# Nanobody variants against a ribbon-helix-helix antitoxin

The target was a ribbon-helix-helix domain protein, the antitoxin component of a toxin-antitoxin system.

Target sequence: MSGSFDQNIFSPEGGYAVRIRDLSGGNGAEPVETVRGFQTLAQANAFARRYVRDSIERCRVQGMSTEEVLNAWFAFGEDAEVVSQDTQVWNSGTEIRDFAARKVEDPEERNWRVLDPRRHEDDEAEDAE

Starting nanobody, numbered sequentially along the chain: EVQLVESGGGVVQPGGSLRLSCAASGFLLDYLFMSWVRQAPGKGPEWVSSIRPPTGATLYADSVKGRFTISRDNSKNTLYLQMNSLRPEDTALYYCARDGWGSSRDSSYVSSQGTLVTVSS

Predicted starting complex, target first:
């Protein structure tokens, strides 16, 4: 923050992160996980959006109304928050009602794993074993 | 082998009570989002109630709130639905279900076959 020992001098190049929060309150105010290593805001936004899309679909049960899906997500779901001061940050509040109203048709809309920046590290670590 | 097997359905008069059971095998209930769904003759499915581990947080459809109670017994790996103050409009095939959407391609959704509840005088 102050002075010459700012630890963030290398953060901008790969410093975007997404915090995953358990909406049930089971982990208090602390995130369940913080995913780091997103090279651009666009990548972090896309990951967070798909993560939340996946989470609300996992709360959807056959026969639920839109409001019931929303209530289930707020009670049981996981939110994803992009860690950035940028005004172009995606957040769940902008789309969560639309997500609840429309069951996902394209599985890629919820496929956050292909956007996970840790994917290549895991592959190489697995091979090294 | 992953299975959900329900029981406890039957014929009951209005105002009566029934307890439905849903026994799970091949997985442990205590980590999973579990639900009851019902389908009345000639109608689409209607969500009834859900419970989420580990806190046991519950949600209910407005039509059953105050009359139905979802619970689980982890030692028996069994989900329950206690239905009180039953009404003719509760007549339906009731089934239990595990979280329907998995991590990638194939859903981990599992449902039981259903047990019939008939509420009539």
């Amino acid at each position: 923050m102050s002075g010459s020992f700012d630890q963030n001098i290398f953060s901008p190049e790969g410093g975007y992160a997404v915090r995953i929060r358990d909406l049930s309150g089971g982990n208090g105010a602390e995130p369940v996980e913080t995913v780091r290593g997103f090279q651009t805001l666009a990548q972090a936004n896309a990951f967070a959006r798909r993560y939340v899309r996946d989470s609300i679909e996992r709360c959807r049960v056959q026969g639920m109304s839109t409001e019931e899906v929303l209530n289930a997500w707020f009670a049981f779901g996981e939110d994803a928050e992009v860690v950035s001061q940028d005004t172009q940050v995606w957040n769940s509040g902008t789309e969560i009602r639309d997500f609840a109203a429309r069951k996902v048709e394209d599985p890629e809309e919820r496929n956050w794993r292909v956007l996970d920046p840790r994917r290549h590290e895991d592959d190489e670590a697995e091979d090294a074993e | 082998e992953v299975q959900l097997v329900e029981s406890g359905g039957g014929v009951v008069q209005p105002g009566g009570s029934l307890r439905l059971s849903c026994a799970a095998s091949g997985f442990l209930l205590d980590y999973l989002f579990m639900s009851w769904v019902r389908q009345a003759p000639g109608k689409g499915p209607e969500w009834v109630s859900s419970i989420r581990p580990p806190t046991g947080a519950t949600l209910y459809a407005d039509s059953v709130k105050g009359r139905f109670t979802i619970s689980r017994d982890n030692s028996k790996n069994t989900l329950y639905l206690q239905m009180n103050s039953l009404r003719p409009e509760d007549t339906a095939l009731y089934y239990c279900a595990r979280d329907g959407w998995g991590s990638s391609r194939d859903s981990s959704y599992v449902s039981s076959q259903g047990t019939l509840v008939t509420v009539s005088s």

Every structure and binding outcome described here was predicted by computation, not measured.

## Facing the target's Val61 loop and Phe76 helix

The first variant took binder Ser35 to Lys: a worse binder than the starting design, by prediction. Ser35, on the framework strand just after CDR1, had rested against target Val61. With lysine there, the complex could not be modelled reliably, so there were no new contacts to read. A long, charged side chain was probably hard to accommodate beside a hydrophobic valine. The starting design remained the current lead.

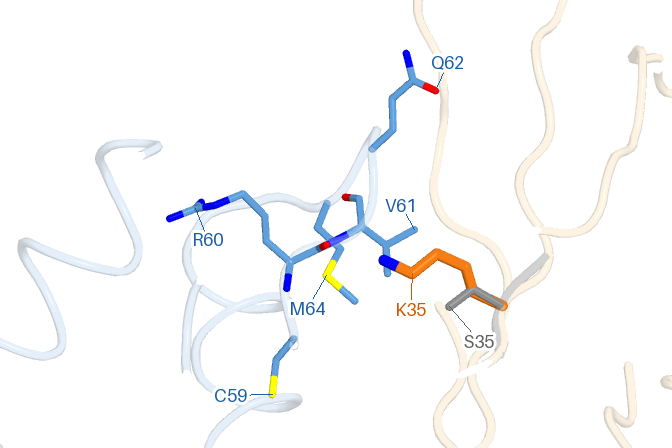
Binder Ser35 to Lys, laid onto the earlier pose, with the old side chain gray, the new one orange, and target Cys59, Arg60, Val61, Gln62 and Met64 blue. Dashes in these pictures mark polar contacts in a single prediction; the discussion ignores those that don't recur across predictions.

Changing binder Leu59 to Trp lowered the predicted affinity. The leucine, on the strand leaving CDR2, had lain across Asn71, Ala72 and Phe76 of a target helix, whereas the tryptophan variant found no convincing placement. Leucine can settle between neighbouring helical turns, and the broad, rigid indole may have been too large to do the same.

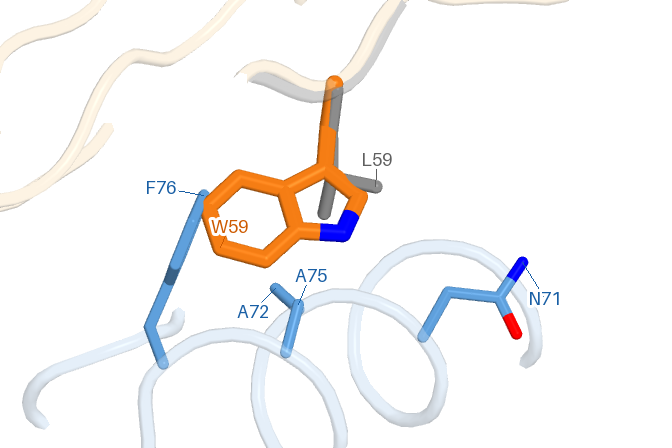
Binder Leu59 to Trp, superposed on the earlier pose, with target Asn71, Ala72, Ala75 and Phe76.

The Arg52 to Trp variant, altered in the binder's CDR2, was predicted to bind more tightly than the current lead. The arginine had looked well employed: it formed a salt bridge with target Asp22, hydrogen-bonded to target Ser24 and the backbone of target Phe76, and leaned on that phenylalanine. Tryptophan kept only the packing against Phe76. Polar contacts must repay the cost of shedding water, so an aromatic surface against the phenylalanine may have been worth more than the whole network. Trp52 was carried forward.

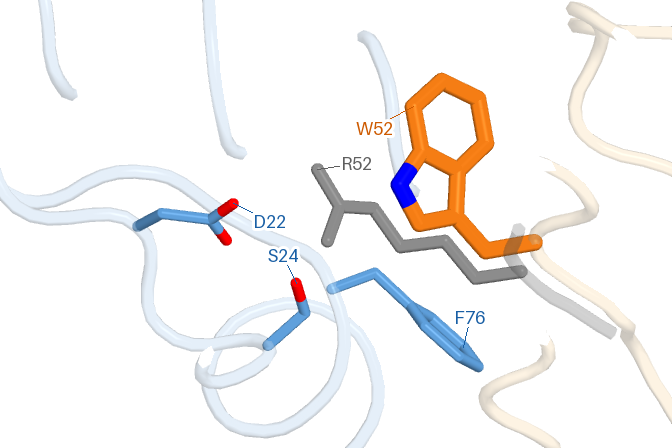
Binder Arg52 to Trp, with target Asp22, Ser24 and Phe76.

Next came binder Ser50 to Met, and predicted binding worsened. Ser50, at the foot of CDR2, also sat against target Phe76, but the methionine variant gave no dependable binding geometry. Although methionine often suits an aromatic neighbour, there was probably too little room for it here.

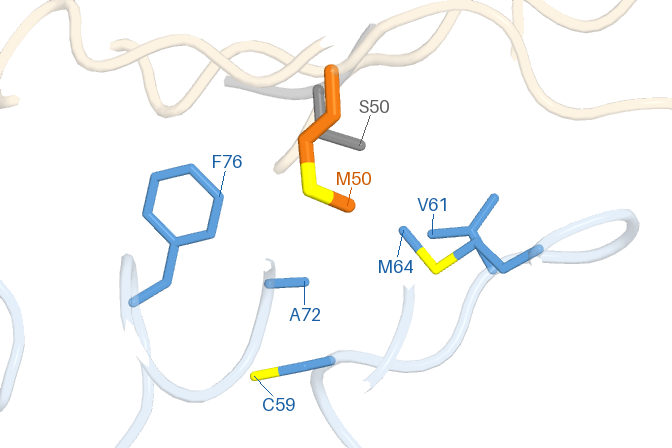
Binder Ser50 to Met, with target Cys59, Val61, Met64, Ala72 and Phe76.

## Along the binder's CDR2

Set against the current lead, the Ala57 to Met variant was judged worse in computed binding. The binder's alanine had touched target Phe76. Methionine kept that contact and reached target Ala75 as well, while binder Trp52 gained a hydrogen bond to target Ser24. These apparent gains did not explain the result, though ordering a flexible side chain may have carried a cost.

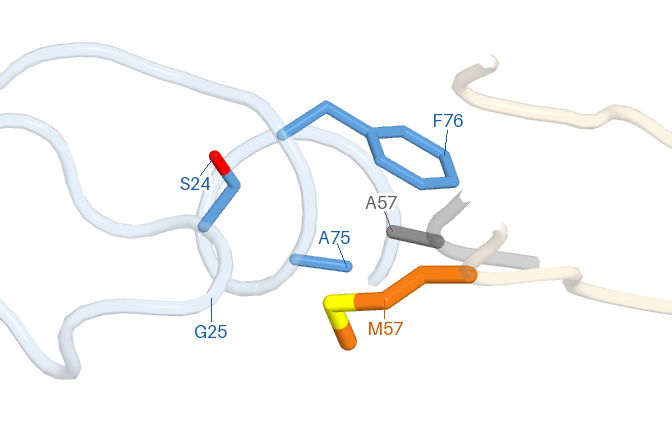
Binder Ala57 to Met, with target Ser24, Gly25, Ala75 and Phe76.

With Thr58 changed to Trp, the binder was expected to associate less readily than the current lead. Threonine had only grazed target Phe76, and the much larger tryptophan did no more. The extra bulk bought no new packing, and the contacts left the decline itself unexplained.

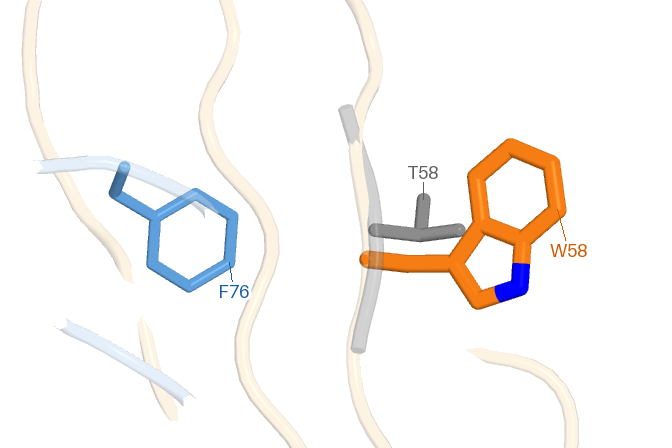
Binder Thr58 to Trp, with target Phe76.

Then binder Thr55 to Ile: a far worse binder in the prediction. Thr55, in the CDR2 turn, had brushed Ser24 and Gly26 of a target loop, and the isoleucine variant could not be placed with any certainty. Such light contact hardly accounted for so large a loss. Both side chains are beta-branched, so the hydroxyl or the smaller size of threonine may have mattered, either to the turn itself or to its polar surroundings.

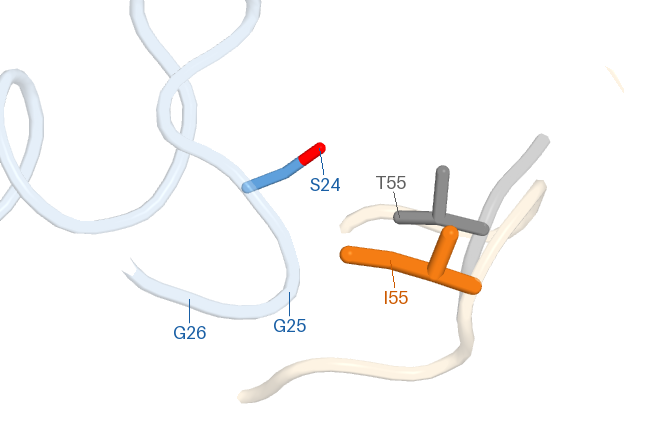
Binder Thr55 to Ile, with target Ser24, Gly25 and Gly26.

## The binder's CDR3 and the neighbouring framework

Taking binder Ser103 to Gln left the predicted affinity about unchanged. Serine and glutamine alike made only glancing contact with target Arg58 and Arg110, as might be expected of neutral polar residues at a solvent-exposed rim. The current lead kept its serine.

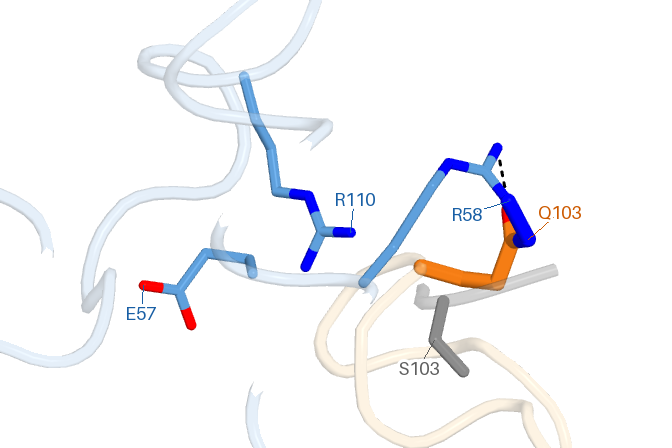
Binder Ser103 to Gln, with target Glu57, Arg58 and Arg110.

The Arg105 to Ser variant was modelled as binding more tightly than the current lead. Neither residue at this CDR3 position held a lasting contact with the target, so direct interactions offered no explanation. One possibility was electrostatic: the loop lay near target Arg58 and Arg110, and removing a positive charge could have eased repulsion. Ser105 joined Trp52 in the current lead.

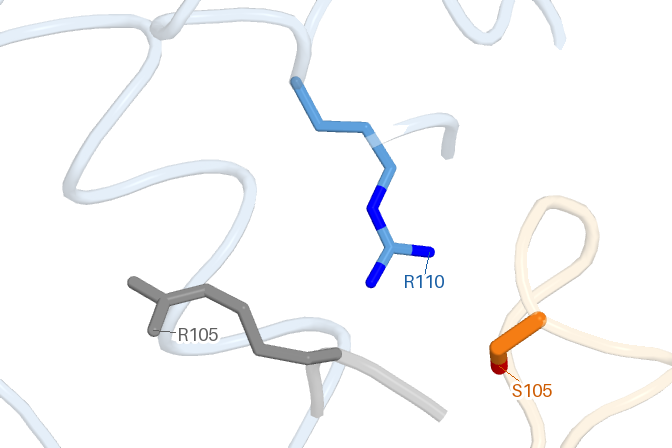
Binder Arg105 to Ser, with the old binder laid onto the new pose and target Arg110 drawn.

Back in the framework, the replacement was binder Ser35 to Asp, and predicted binding worsened sharply. The serine's contact with target Val61 gave way to a complex too uncertain to interpret. Aspartate is only modestly larger than serine, but a carboxylate is costly to bury against a hydrocarbon side chain. Together with the lysine result, this suggested a site intolerant of either charge, of added size, or of both.

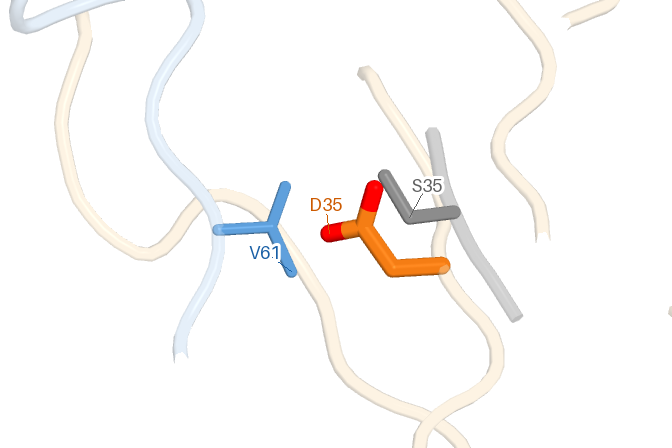
Binder Ser35 to Asp, with target Val61.

The Tyr109 to Phe variant was compared with the current lead, and its computed binding came out worse. Both rings, at the end of the binder's CDR3, merely skimmed target Gln62. Elsewhere, however, binder Tyr95 lost its hydrogen bond to that same glutamine. The Tyr109 hydroxyl may therefore have helped indirectly, by supporting the arrangement in which that bond formed.

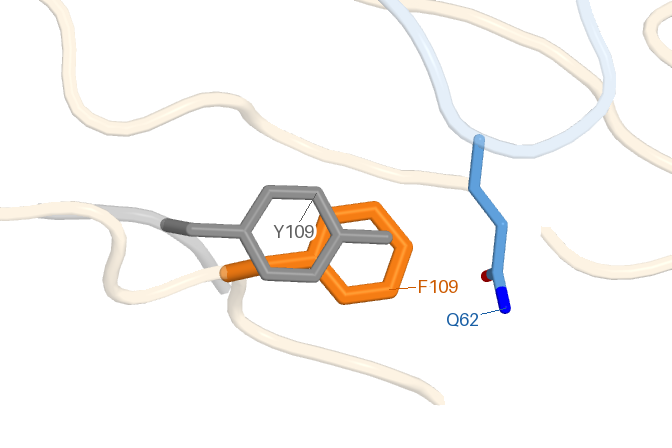
Binder Tyr109 to Phe, with target Gln62.

A binder carrying Asp99 to Asn, at the start of CDR3, was predicted to associate less readily than the current lead. Aspartate had made marginal contact with target Arg58, while asparagine instead hydrogen-bonded to the backbone of target Arg60. The two are nearly the same shape, which pointed to charge: an acid near these arginines may have contributed more than the new bond did.

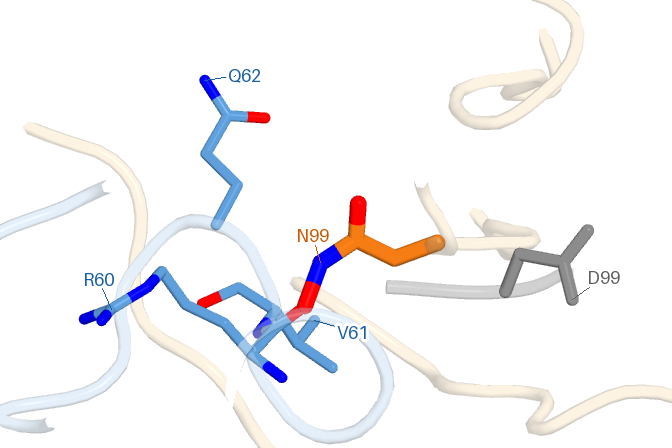
Binder Asp99 to Asn, with target Arg60, Val61 and Gln62.

## Around the target's Cys59 and Phe76

Binder Ser50 to Glu gave a much worse predicted binder. Where serine had fitted against target Phe76, glutamate left no trustworthy model of the complex. Methionine had also been unfavorable here, so length was a plausible shared problem, and placing a charge beside the aromatic ring may have added to the penalty.

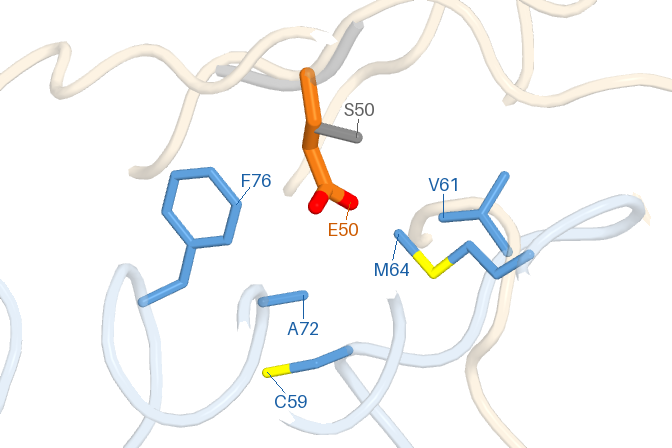
Binder Ser50 to Glu, overlaid on the earlier pose, with target Cys59, Val61, Met64, Ala72 and Phe76.

Changing Phe33 to Leu, in the binder's CDR1, raised the predicted affinity. Phenylalanine had contacted target Cys59, Val61 and Phe76. Leucine kept Cys59 and Phe76 but gave up Val61, and binder Trp47 picked up packing against target Gly63, a contact also seen in the starting design. The smaller side chain may have let the neighbouring framework settle closer to the target loop. Leu33 was carried forward.

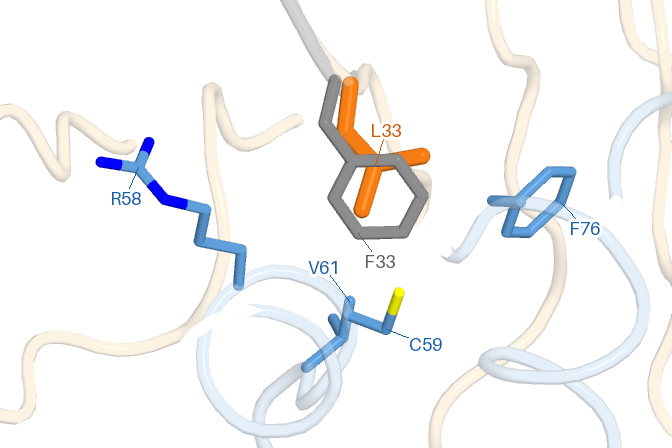
Binder Phe33 to Leu, with target Arg58, Cys59, Val61 and Phe76.

The Leu33 to Ile variant was predicted to bind less tightly than the current lead. Isoleucine met target Cys59 and Phe76 as leucine had, but binder Trp101 lost its packing against target Val61, Gln62 and Lys103. Moving the branch point closer to the backbone may have nudged the adjacent CDR3. With phenylalanine and isoleucine both behind leucine, hydrophobicity alone did not seem sufficient at this position, and Leu33 stayed.

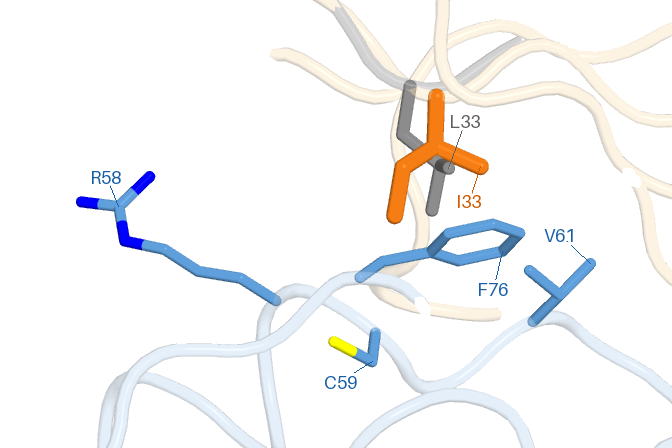
Binder Leu33 to Ile, with target Arg58, Cys59, Val61 and Phe76.

## The interface as a whole

The best design overall combined Arg52 to Trp, Arg105 to Ser and Phe33 to Leu. Its predicted binding was far better than that of the starting design, although the modelled interface was only moderately certain.

Final sequence: EVQLVESGGGVVQPGGSLRLSCAASGFLLDYLLMSWVRQAPGKGPEWVSSIWPPTGATLYADSVKGRFTISRDNSKNTLYLQMNSLRPEDTALYYCARDGWGSSSDSSYVSSQGTLVTVSS

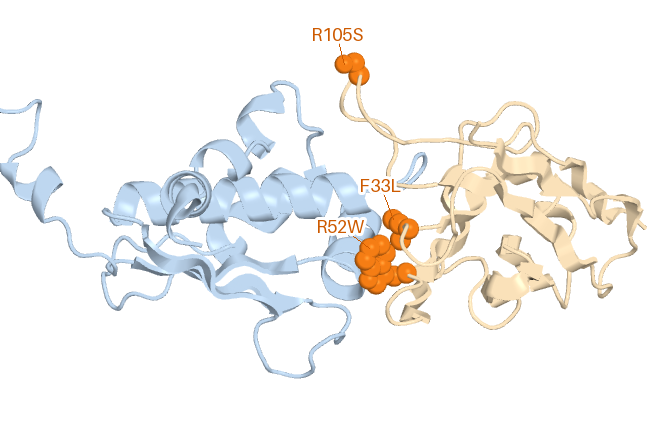
The final complex, with the target pale blue, the binder pale orange, and the replaced binder side chains Leu33, Trp52 and Ser105 as orange spheres.

Two features of the target carried this interface. One was Phe76, surrounded by binder Leu33, Ser50, Trp52, Ala57 and Leu59, with Leu33 also reaching target Cys59 and Leu59 covering target Asn71 and Ala72. Beside this cluster, binder Thr55 rested on target Ser24.

The other was the target loop from Arg60 to Met64, held by binder Trp47 and Trp101. Both tryptophans packed against it, and their backbones hydrogen-bonded to those of target Gly63 and Arg60, respectively. Binder Ser35 met target Val61, while binder Pro45 and Tyr95 engaged target Gln62. Of these binder residues only Ser35 was varied, so the importance of the others was inferred from their contacts.

Around target Phe76, the predictions favored nonpolar side chains of particular shapes: tryptophan at binder position 52, leucine at 33 and 59, and a compact alanine at 57. They favored small, neutral serines at 35 and 50, and threonine at 55 and 58. In CDR3 they preferred the acid at 99, tyrosine at 109 and serine over arginine at 105, while 103 accepted either neutral polar residue tried. They disfavored extra bulk at 57 to 59, beta-branching at 33 and long side chains at 35 and 50, and above all an acid at either of those serines or isoleucine at 55.